The target is 5'-deoxynucleotidase from Aeropyrum.

Target sequence: MKSLGEVLEALSSLSRTGWMLRGVPHQLAETVAEHLFASAVIAGEIAWRARSSGLQASPEKAVAIALYHDMAESVIGDISKRAGLSRAKREAEARAFASLPLSEGVKNLFREFEEASSPEARIARVAELLATLWRSCVYVRLGFGVEDIGRGSLEEALALAREWGLEEHAQGVARLLGVEGCLEG

Starting minibinder: MKLIKKINDNIELYDGDDGYLYLRVKLKNRTYLIKIASKYAKEFFSKEGFKKFLKHFEKVAKAMVERDK

The two are predicted to dock like this:
Amino acid sequence: MKSLGEVLEALSSLSRTGWMLRGVPHQLAETVAEHLFASAVIAGEIAWRARSSGLQASPEKAVAIALYHDMAESVIGDISKRAGLSRAKREAEARAFASLPLSEGVKNLFREFEEASSPEARIARVAELLATLWRSCVYVRLGFGVEDIGRGSLEEALALAREWGLEEHAQGVARLLGVEGCLEG
Amino acid sequence: MKLIKKINDNIELYDGDDGYLYLRVKLKNRTYLIKIASKYAKEFFSKEGFKKFLKHFEKVAKAMVERDK
């Protein structure tokens, strides 16, 4: 990947393959860029709520971590968790991210995300799972059978949020996302 | 576009000449050209990891074909 422009073009045209595996047509499949946008918005909202409750977290930093977290997919593509490739993907992703034409500060944010080493990174980790929950609800309402993806993402988000003292905020933002009732199928 | 591999009658892997790999997926009423990754993605995987990587995208395309039936 030689330029930031090439990274942006790739992120805008690479589909999230987990949805396509479940029958979402390619023309409706969420792009990586769309997932990053939703993740960043949700990270900001969680961070503002957490800060209001006394947790020390920068909303701006949480937004940035969430926005950048999957940019290595511009190189290695989007590989579903269900592919059974977690270690290989994680190793390839780290090397691919290091190769991107991005500032060292951005690469440090990626490392924070991967390590869950800061309050902001933990918020971003919860946020991207809630972004998947939200997108699954969009598809469920259109008639696609992805309730289990949404349910799994919510369960994982709340488990991490509980571990990190964010559960109240994650639940509040999930309610703001308007996803109640869509996972009952 | 340069054909790299014919996976079956409905699914072919291409080098897109733009630095990306594509799957060409032929359905009854439409053919899709799906960008999957940089052609240099293999440099970030072990040989075995890259085989599983390609199998993932083949699985995606096969699911599309199966649902079209």
């Amino acid at each position: 990947m030689k330029s930031l422009g090439e990274v942006l073009e790739a992120l805008s045209s690479l589909s999230r393959t987990g949805w396509m595996l479940r029958g979402v047509p390619h023309q409706l499949a969420e792009t990586v860029a769309e997932h990053l946008f939703a993740s960043a918005v949700i990270a900001g909202e969680i961070a503002w709520r957490a800060r209001s409750s006394g947790l020390q977290a920068s909303p701006e930093k949480a937004v940035a971590i969430a926005l950048y977290h999957d940019m290595a997919e511009s190189v290695i593509g989007d590989i579903s968790k269900r592919a059974g490739l977690s270690r290989a993907k994680r190793e390839a992703e780290a090397r691919a991210f290091a190769s991107l034409p991005l500032s060292e500060g951005v690469k440090n944010l990626f490392r924070e995300f991967e390590e869950a080493s800061s309050p902001e990174a933990r918020i971003a980790r919860v946020a991207e799972l809630l972004a998947t929950l939200w997108r699954s609800c969009v598809y469920v309402r259109l008639g696609f059978g992805v309730e289990d993806i949404g349910r799994g993402s919510l369960e994982e988000a709340l488990a991490l949020a509980r571990e990190w003292g964010l559960e109240e905020h994650a639940q509040g933002v999930a309610r703001l996302l308007g996803v109640e009732g869509c996972l009952e199928g | 576009m340069k054909l790299i591999k014919k996976i079956n009658d409905n699914i072919e892997l291409y080098d897109g000449d733009d630095g990306y790999l594509y799957l060409r997926v032929k359905l009854k009423n439409r053919t899709y050209l799906i960008k999957i990754a940089s052609k240099y993605a293999k440099e970030f995987f072990s040989k075995e990891g890259f085989k599983k990587f390609l199998k993932h995208f083949e699985k995606v395309a096969k699911a599309m074909v199966e649902r079209d039936k």

Every structure and every change in binding here is computed from a model of the interface, not measured.

## Variant 1: Ala37, Ala41 and Phe57

We begin with three binder mutations: Ala37→Phe, Ala41→Val and Phe57→His. Ala37 rests on target Ile76, Ala41 grazes target Val75 and Ile76, and Phe57 meets target Thr17.

This variant is one to drop, with far worse predicted binding. Phe37 and Val41 both press on target Ile76, while His57 makes only glancing contacts. Crowding and lost packing are both plausible, but we cannot separate them.

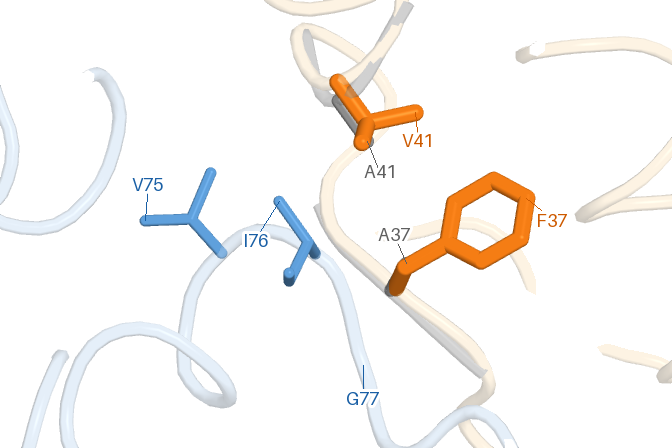
Ala37→Phe and Ala41→Val beside target Val75 and Ile76, with old side chains gray, new ones orange and target residues blue. In every panel, a dashed line is a polar contact in that particular model; the text goes by what most predictions agree on, which may be fewer bonds.

## Variant 2: Lys52, Phe53 and His56

In the binder's second helix, we have Lys52→Ser, Phe53→Ile and His56→Leu. The original residues cover target Ile76, Ile79, Ser80, Ala83 and Leu85, and His56 hydrogen-bonds to target Thr17.

Against the incumbent, still our starting design, this trio likely loses heavily on predicted binding. Ile53 fails to reach target Ile76, and Leu56 gives up target Thr17 and Ala83. Either loss could contribute.

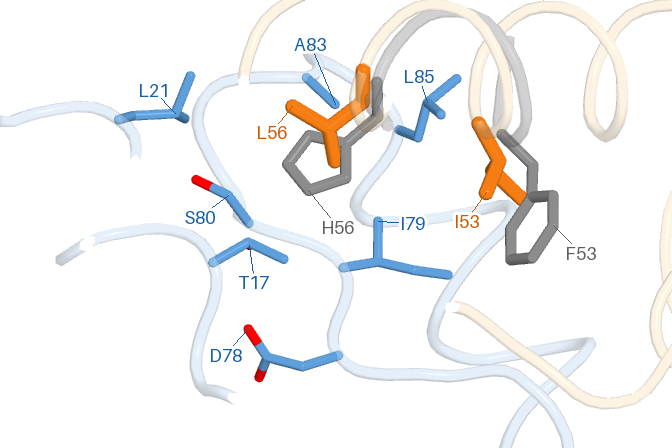
His56→Leu and Phe53→Ile near target Thr17, Ile79 and Ser80.

## Variant 3: Phe53

Phe53→Tyr adds a hydroxyl to a ring lying against target Ile76 and Ile79.

For this variant, computed affinity declines sharply. Tyr53 keeps both contacts and even hydrogen-bonds to the target's Ile76 backbone, though binder Phe45 loses target Ile79. The contacts don't readily explain so large a decline.

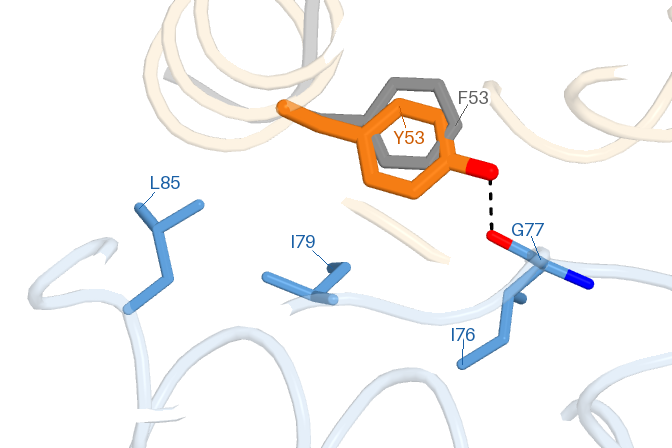
Phe53→Tyr beside target Ile76 and Ile79.

## Variant 4: Ser38

Ser38→Ala changes a residue in the fourth strand that sits against target Val75, sharing a backbone hydrogen bond with it.

Consider the prediction: this mutation tends to worsen binding. Ala38 preserves both interactions, and binder Tyr40 and Ala41 gain packing, so the contacts offer no clear cause.

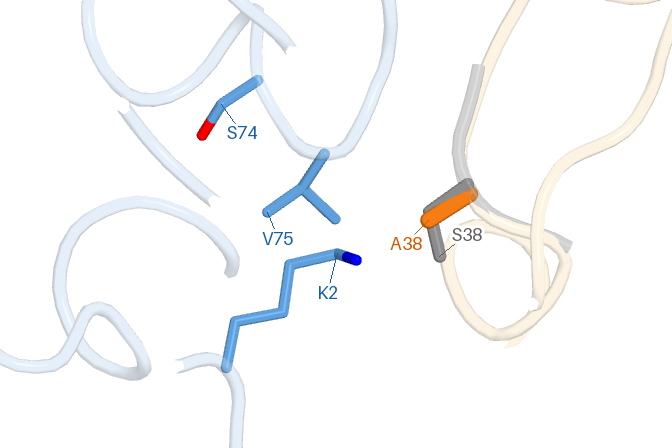
Ser38→Ala beside target Ser74 and Val75.

## Variant 5: Ser38, Glu43 and Phe44

Now take Ser38→Phe, Glu43→Trp and Phe44→Gln. Ser38 pairs with target Val75. In the first helix, Glu43 brushes target Arg95, while Phe44 nestles among target Val75, Ala92, Arg95, Ala96 and Ser99.

We discard this variant, which is predicted to bind far worse. It cannot be placed reliably on the target, so we have no new contacts to read. Losing Phe44's broad hydrophobic contact is one suspect.

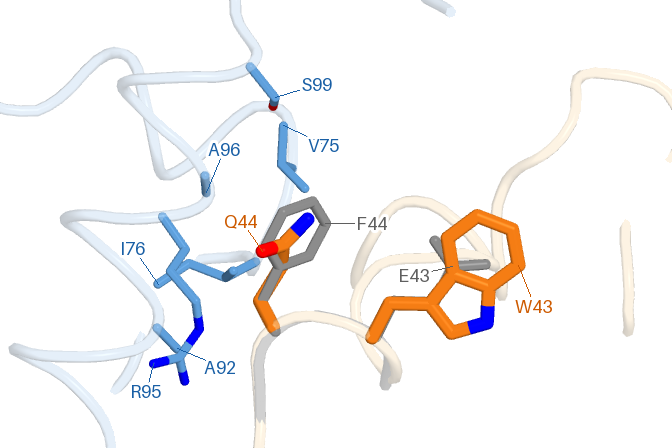
Phe44→Gln and Glu43→Trp with target Val75, Ala92 and Arg95.

## Variant 6: Tyr32

Tyr32→Asp, in the fourth strand, removes a tyrosine that leans on target His26 and Gln27 and hydrogen-bonds to the latter.

Against the incumbent, it likely wins on predicted binding, and we carry it forward. Asp32 still bonds to target Gln27, which binder Arg30 now also engages, while binder Ala63 reaches target Leu21. Perhaps the negative aspartate helps position the positive arginine.

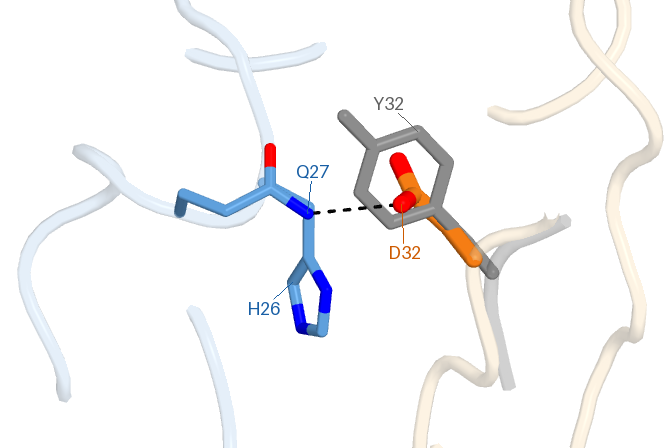
Tyr32→Asp beside target His26 and Gln27.

## Variant 7: His56

His56→Tyr enlarges the ring that bonds to target Thr17 and covers target Ile79, Ser80 and Ala83.

Here modelled affinity improves, so Tyr56 joins Asp32 in the incumbent. It retains those contacts, adds packing against target Thr17 and Leu21, and bonds to the target's Ser80 backbone. A longer aromatic with a polar tip seems suited to this mixed surface.

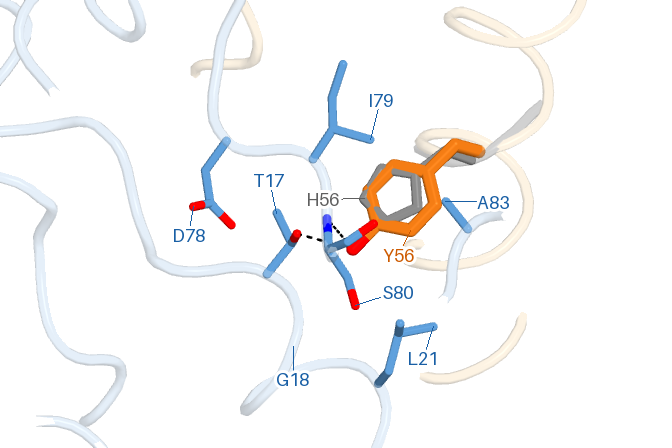
His56→Tyr among target Thr17, Leu21, Ile79 and Ser80.

## Variant 8: Ala41, Phe44 and Phe45

Next come Ala41→Tyr, Phe44→Tyr and Phe45→His. Ala41 skims target Val75 and Ile76, Phe44 occupies the patch around target Ala92, and Phe45, in a loop, touches target Ile76 and Ala92.

This variant goes, as it is expected to bind much worse. Tyr41 adds no packing, Tyr44 trades target Ala92 for a bond to target Ser99, and His45 loses target Ile76. Bulk at 41 or polarity at 45 may be responsible.

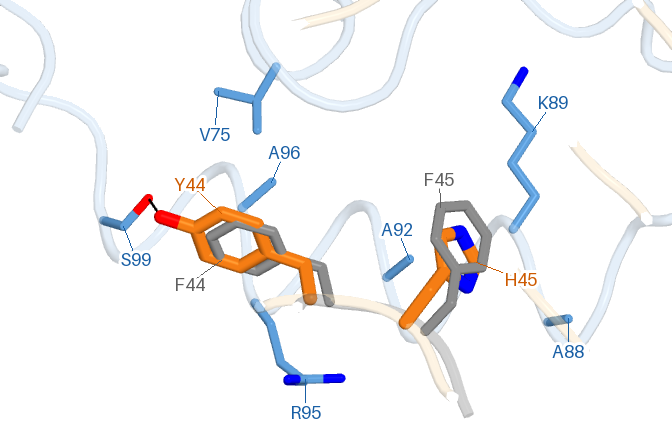
Phe44→Tyr and Phe45→His near target Ala92, Arg95 and Ser99.

## Variant 9: Arg30

Arg30→Leu replaces the loop residue that now rests against target Gln27 and hydrogen-bonds to it.

Against the incumbent, leucine likely loses by a wide margin in predicted binding. No dependable bound arrangement emerges. Leucine's side chain can neither make that bond nor complement binder Asp32's charge, which suggests this polar cluster matters.

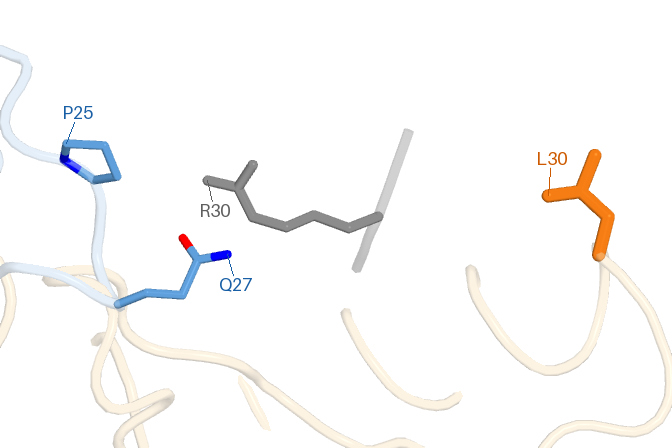
Arg30→Leu, laid onto the earlier design's pose, near target Pro25 and Gln27.

## Variant 10: Phe44

Here is Phe44→Tyr alone, altering the ring surrounded by target Val75, Ala92, Arg95, Ala96 and Ser99.

Computed affinity holds about steady, and Phe44 stays. Tyrosine keeps the packing and bonds to target Ser99. That bond may only repay the cost of taking a hydroxyl out of water.

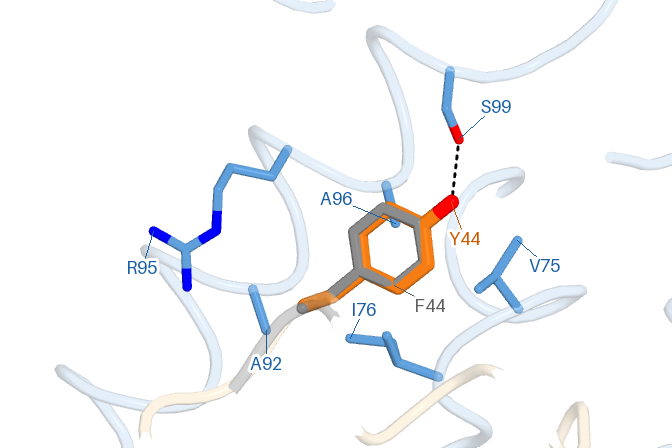
Phe44→Tyr among target Val75, Arg95 and Ser99.

## Variant 11: Tyr20, Phe53 and Arg67

This variant combines Tyr20→Met, Phe53→Trp and Arg67→Asn. Tyr20, in the third strand, touches target Ala10 and bonds to target Lys2 and the Ser74 backbone. Phe53 covers target Ile76 and Ile79. Arg67, late in the second helix, meets target Gly23 and the similarly charged Arg22.

Consider them together: they tend to improve predicted binding, and all three enter the incumbent. Met20 only skims the target. Trp53 holds both isoleucines and bonds to the target's Ile76 backbone, Asn67 keeps target Gly23, and binder Phe57 gains target Gly77.

Reduced charge repulsion or a broader ring could help, but no mutation can claim the credit alone. Remember that Tyr53 also bonds to that backbone and fares badly, so the bond itself is not enough.

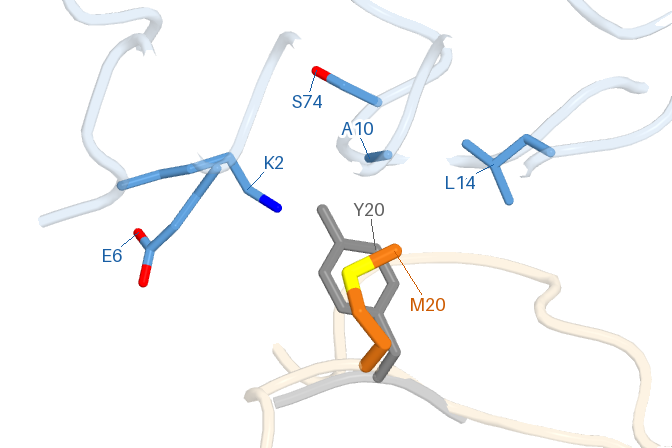
Tyr20→Met near target Lys2, Ala10 and Ser74.

## Variant 12: Phe57

Phe57→Leu removes a ring that now spans target Thr17, Gly77 and Ile79.

This is a variant to drop, with weaker modelled binding. Leu57 makes no consistent target contact, and binder Trp53 loses its packing on target Ile76. The ring probably supplies both reach and support for its neighbor.

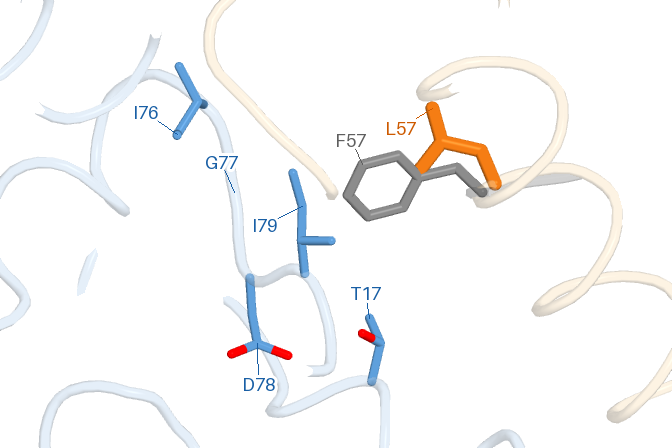
Phe57→Leu near target Thr17, Gly77 and Ile79.

## Variant 13: Ser38, Phe44 and Trp53

Now we have Ser38→Lys, Phe44→Tyr and Trp53→Ile. Ser38 pairs with target Val75, Phe44 fills the adjoining patch, and Trp53 holds target Ile76 and Ile79.

Against the incumbent, this set likely loses badly on computed binding. Lys38 keeps the backbone pairing, and Tyr44 bonds to target Lys2 and Ser99. Ile53 gains target Leu85 but loses target Ile76 entirely. Since Tyr44 alone is roughly neutral, suspicion falls on positions 38 and 53.

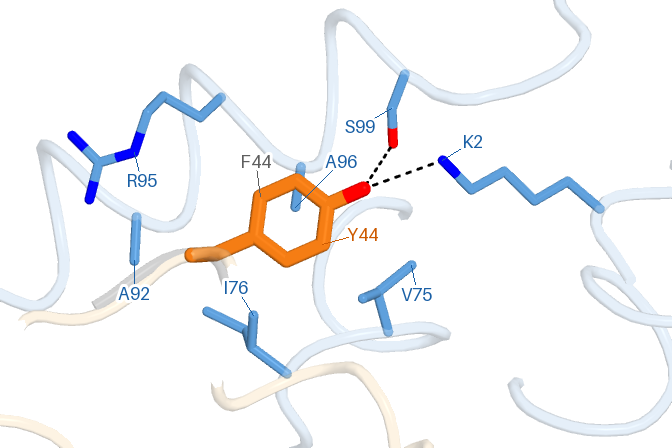
Phe44→Tyr near target Lys2, Arg95 and Ser99.

## Variant 14: Ala37

Ala37→Asn puts an amide where a methyl group in the fourth strand meets target Ile76.

Predicted affinity falls steeply. Asn37 still touches that isoleucine, but gains no hydrogen bond to the target. Together with Phe37 in variant 1, this suggests a tight, nonpolar site.

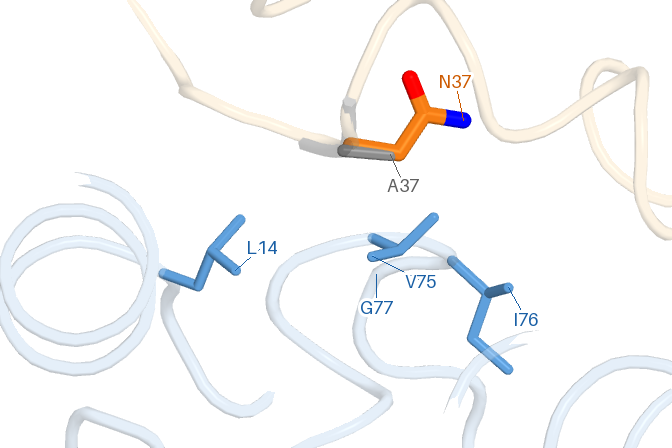
Ala37→Asn beside target Val75 and Ile76.

## Variant 15: Ala41

Ala41→Tyr, now alone, enlarges a first-helix residue that only brushes target Val75 and Ile76.

Consider its modelled effect: it tends to worsen binding greatly. Tyr41 engages those residues no better, and binder Trp53 loses packing against target Ile76. The bulk may disturb neighboring side chains, so light contact need not mean spare room.

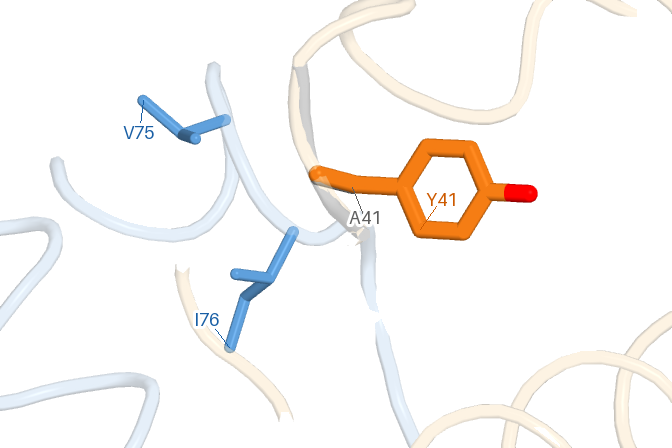
Ala41→Tyr beside target Val75 and Ile76.

## Variant 16: Phe44

Phe44→Tyr returns on our current incumbent, where the ring still lies between target Val75 and the helix bearing target Arg95.

This variant brings no real gain or loss in predicted binding, so we keep phenylalanine. The bond to target Ser99 reappears, and binder Glu43's backbone bonds to target Arg95. Again, extra hydrogen bonds seem to buy little here.

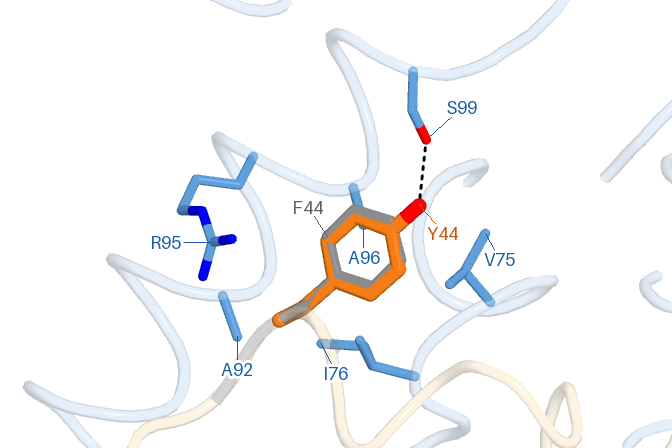
Phe44→Tyr beside target Ala92, Arg95 and Ser99.

## Variant 17: Phe44

Phe44→Met swaps that same ring, with its contacts from target Val75 to Ser99, for a flexible chain.

Against the incumbent, methionine likely ties on predicted binding and is not adopted. Met44 keeps most contacts, losing target Ser99 and gaining target Ile76, while binder Trp53 stops packing against that isoleucine. Hydrophobic filling appears to matter more here than aromaticity.

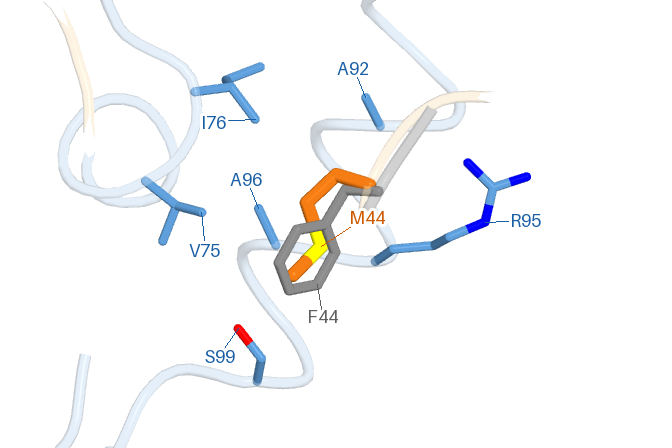
Phe44→Met among target Val75, Ile76 and Ala92.

## What this target wants

Our best design carries Tyr20→Met, Tyr32→Asp, Phe53→Trp, His56→Tyr and Arg67→Asn, and is predicted to bind far better than the start.

Its sequence: MKLIKKINDNIELYDGDDGMLYLRVKLKNRTDLIKIASKYAKEFFSKEGFKKWLKYFEKVAKAMVENDK

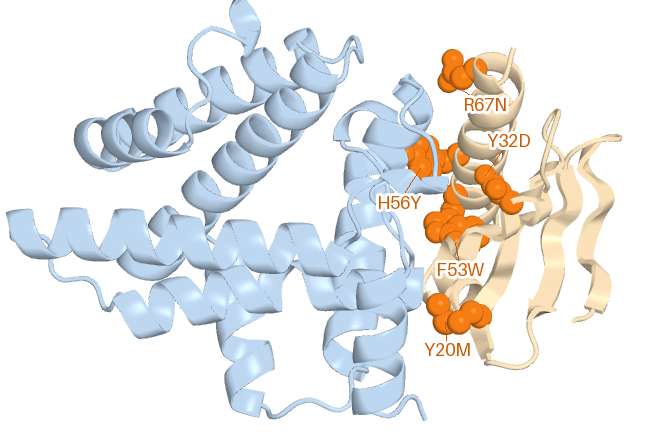
The whole final complex, with the target pale blue, the binder pale orange and side chains that differ from the start as orange spheres.

The predictions favor an aromatic face on the binder's second helix: Trp53 over target Ile76 and Ile79, Phe57 beside it, and Tyr56 bridging target Thr17 and Ser80. They favor a sizable hydrophobic residue at binder position 44, where Phe, Tyr and Met perform alike, with Phe45 retained next door.

For polar contacts, they favor binder Arg30 and Asp32 facing target Gln27, and serine at 38, whose backbone pairs with target Val75. Binder Lys35 also bonds to target Ser13, though it goes untested. Met20, Trp53 and Asn67 are supported only as a package.

Finally, the predictions favor leaving binder positions 37 and 41 as alanine. They argue against bulk there, against leucine at 30 or 57, against tyrosine and probably isoleucine at 53, and against assuming that another hydrogen bond means a better design.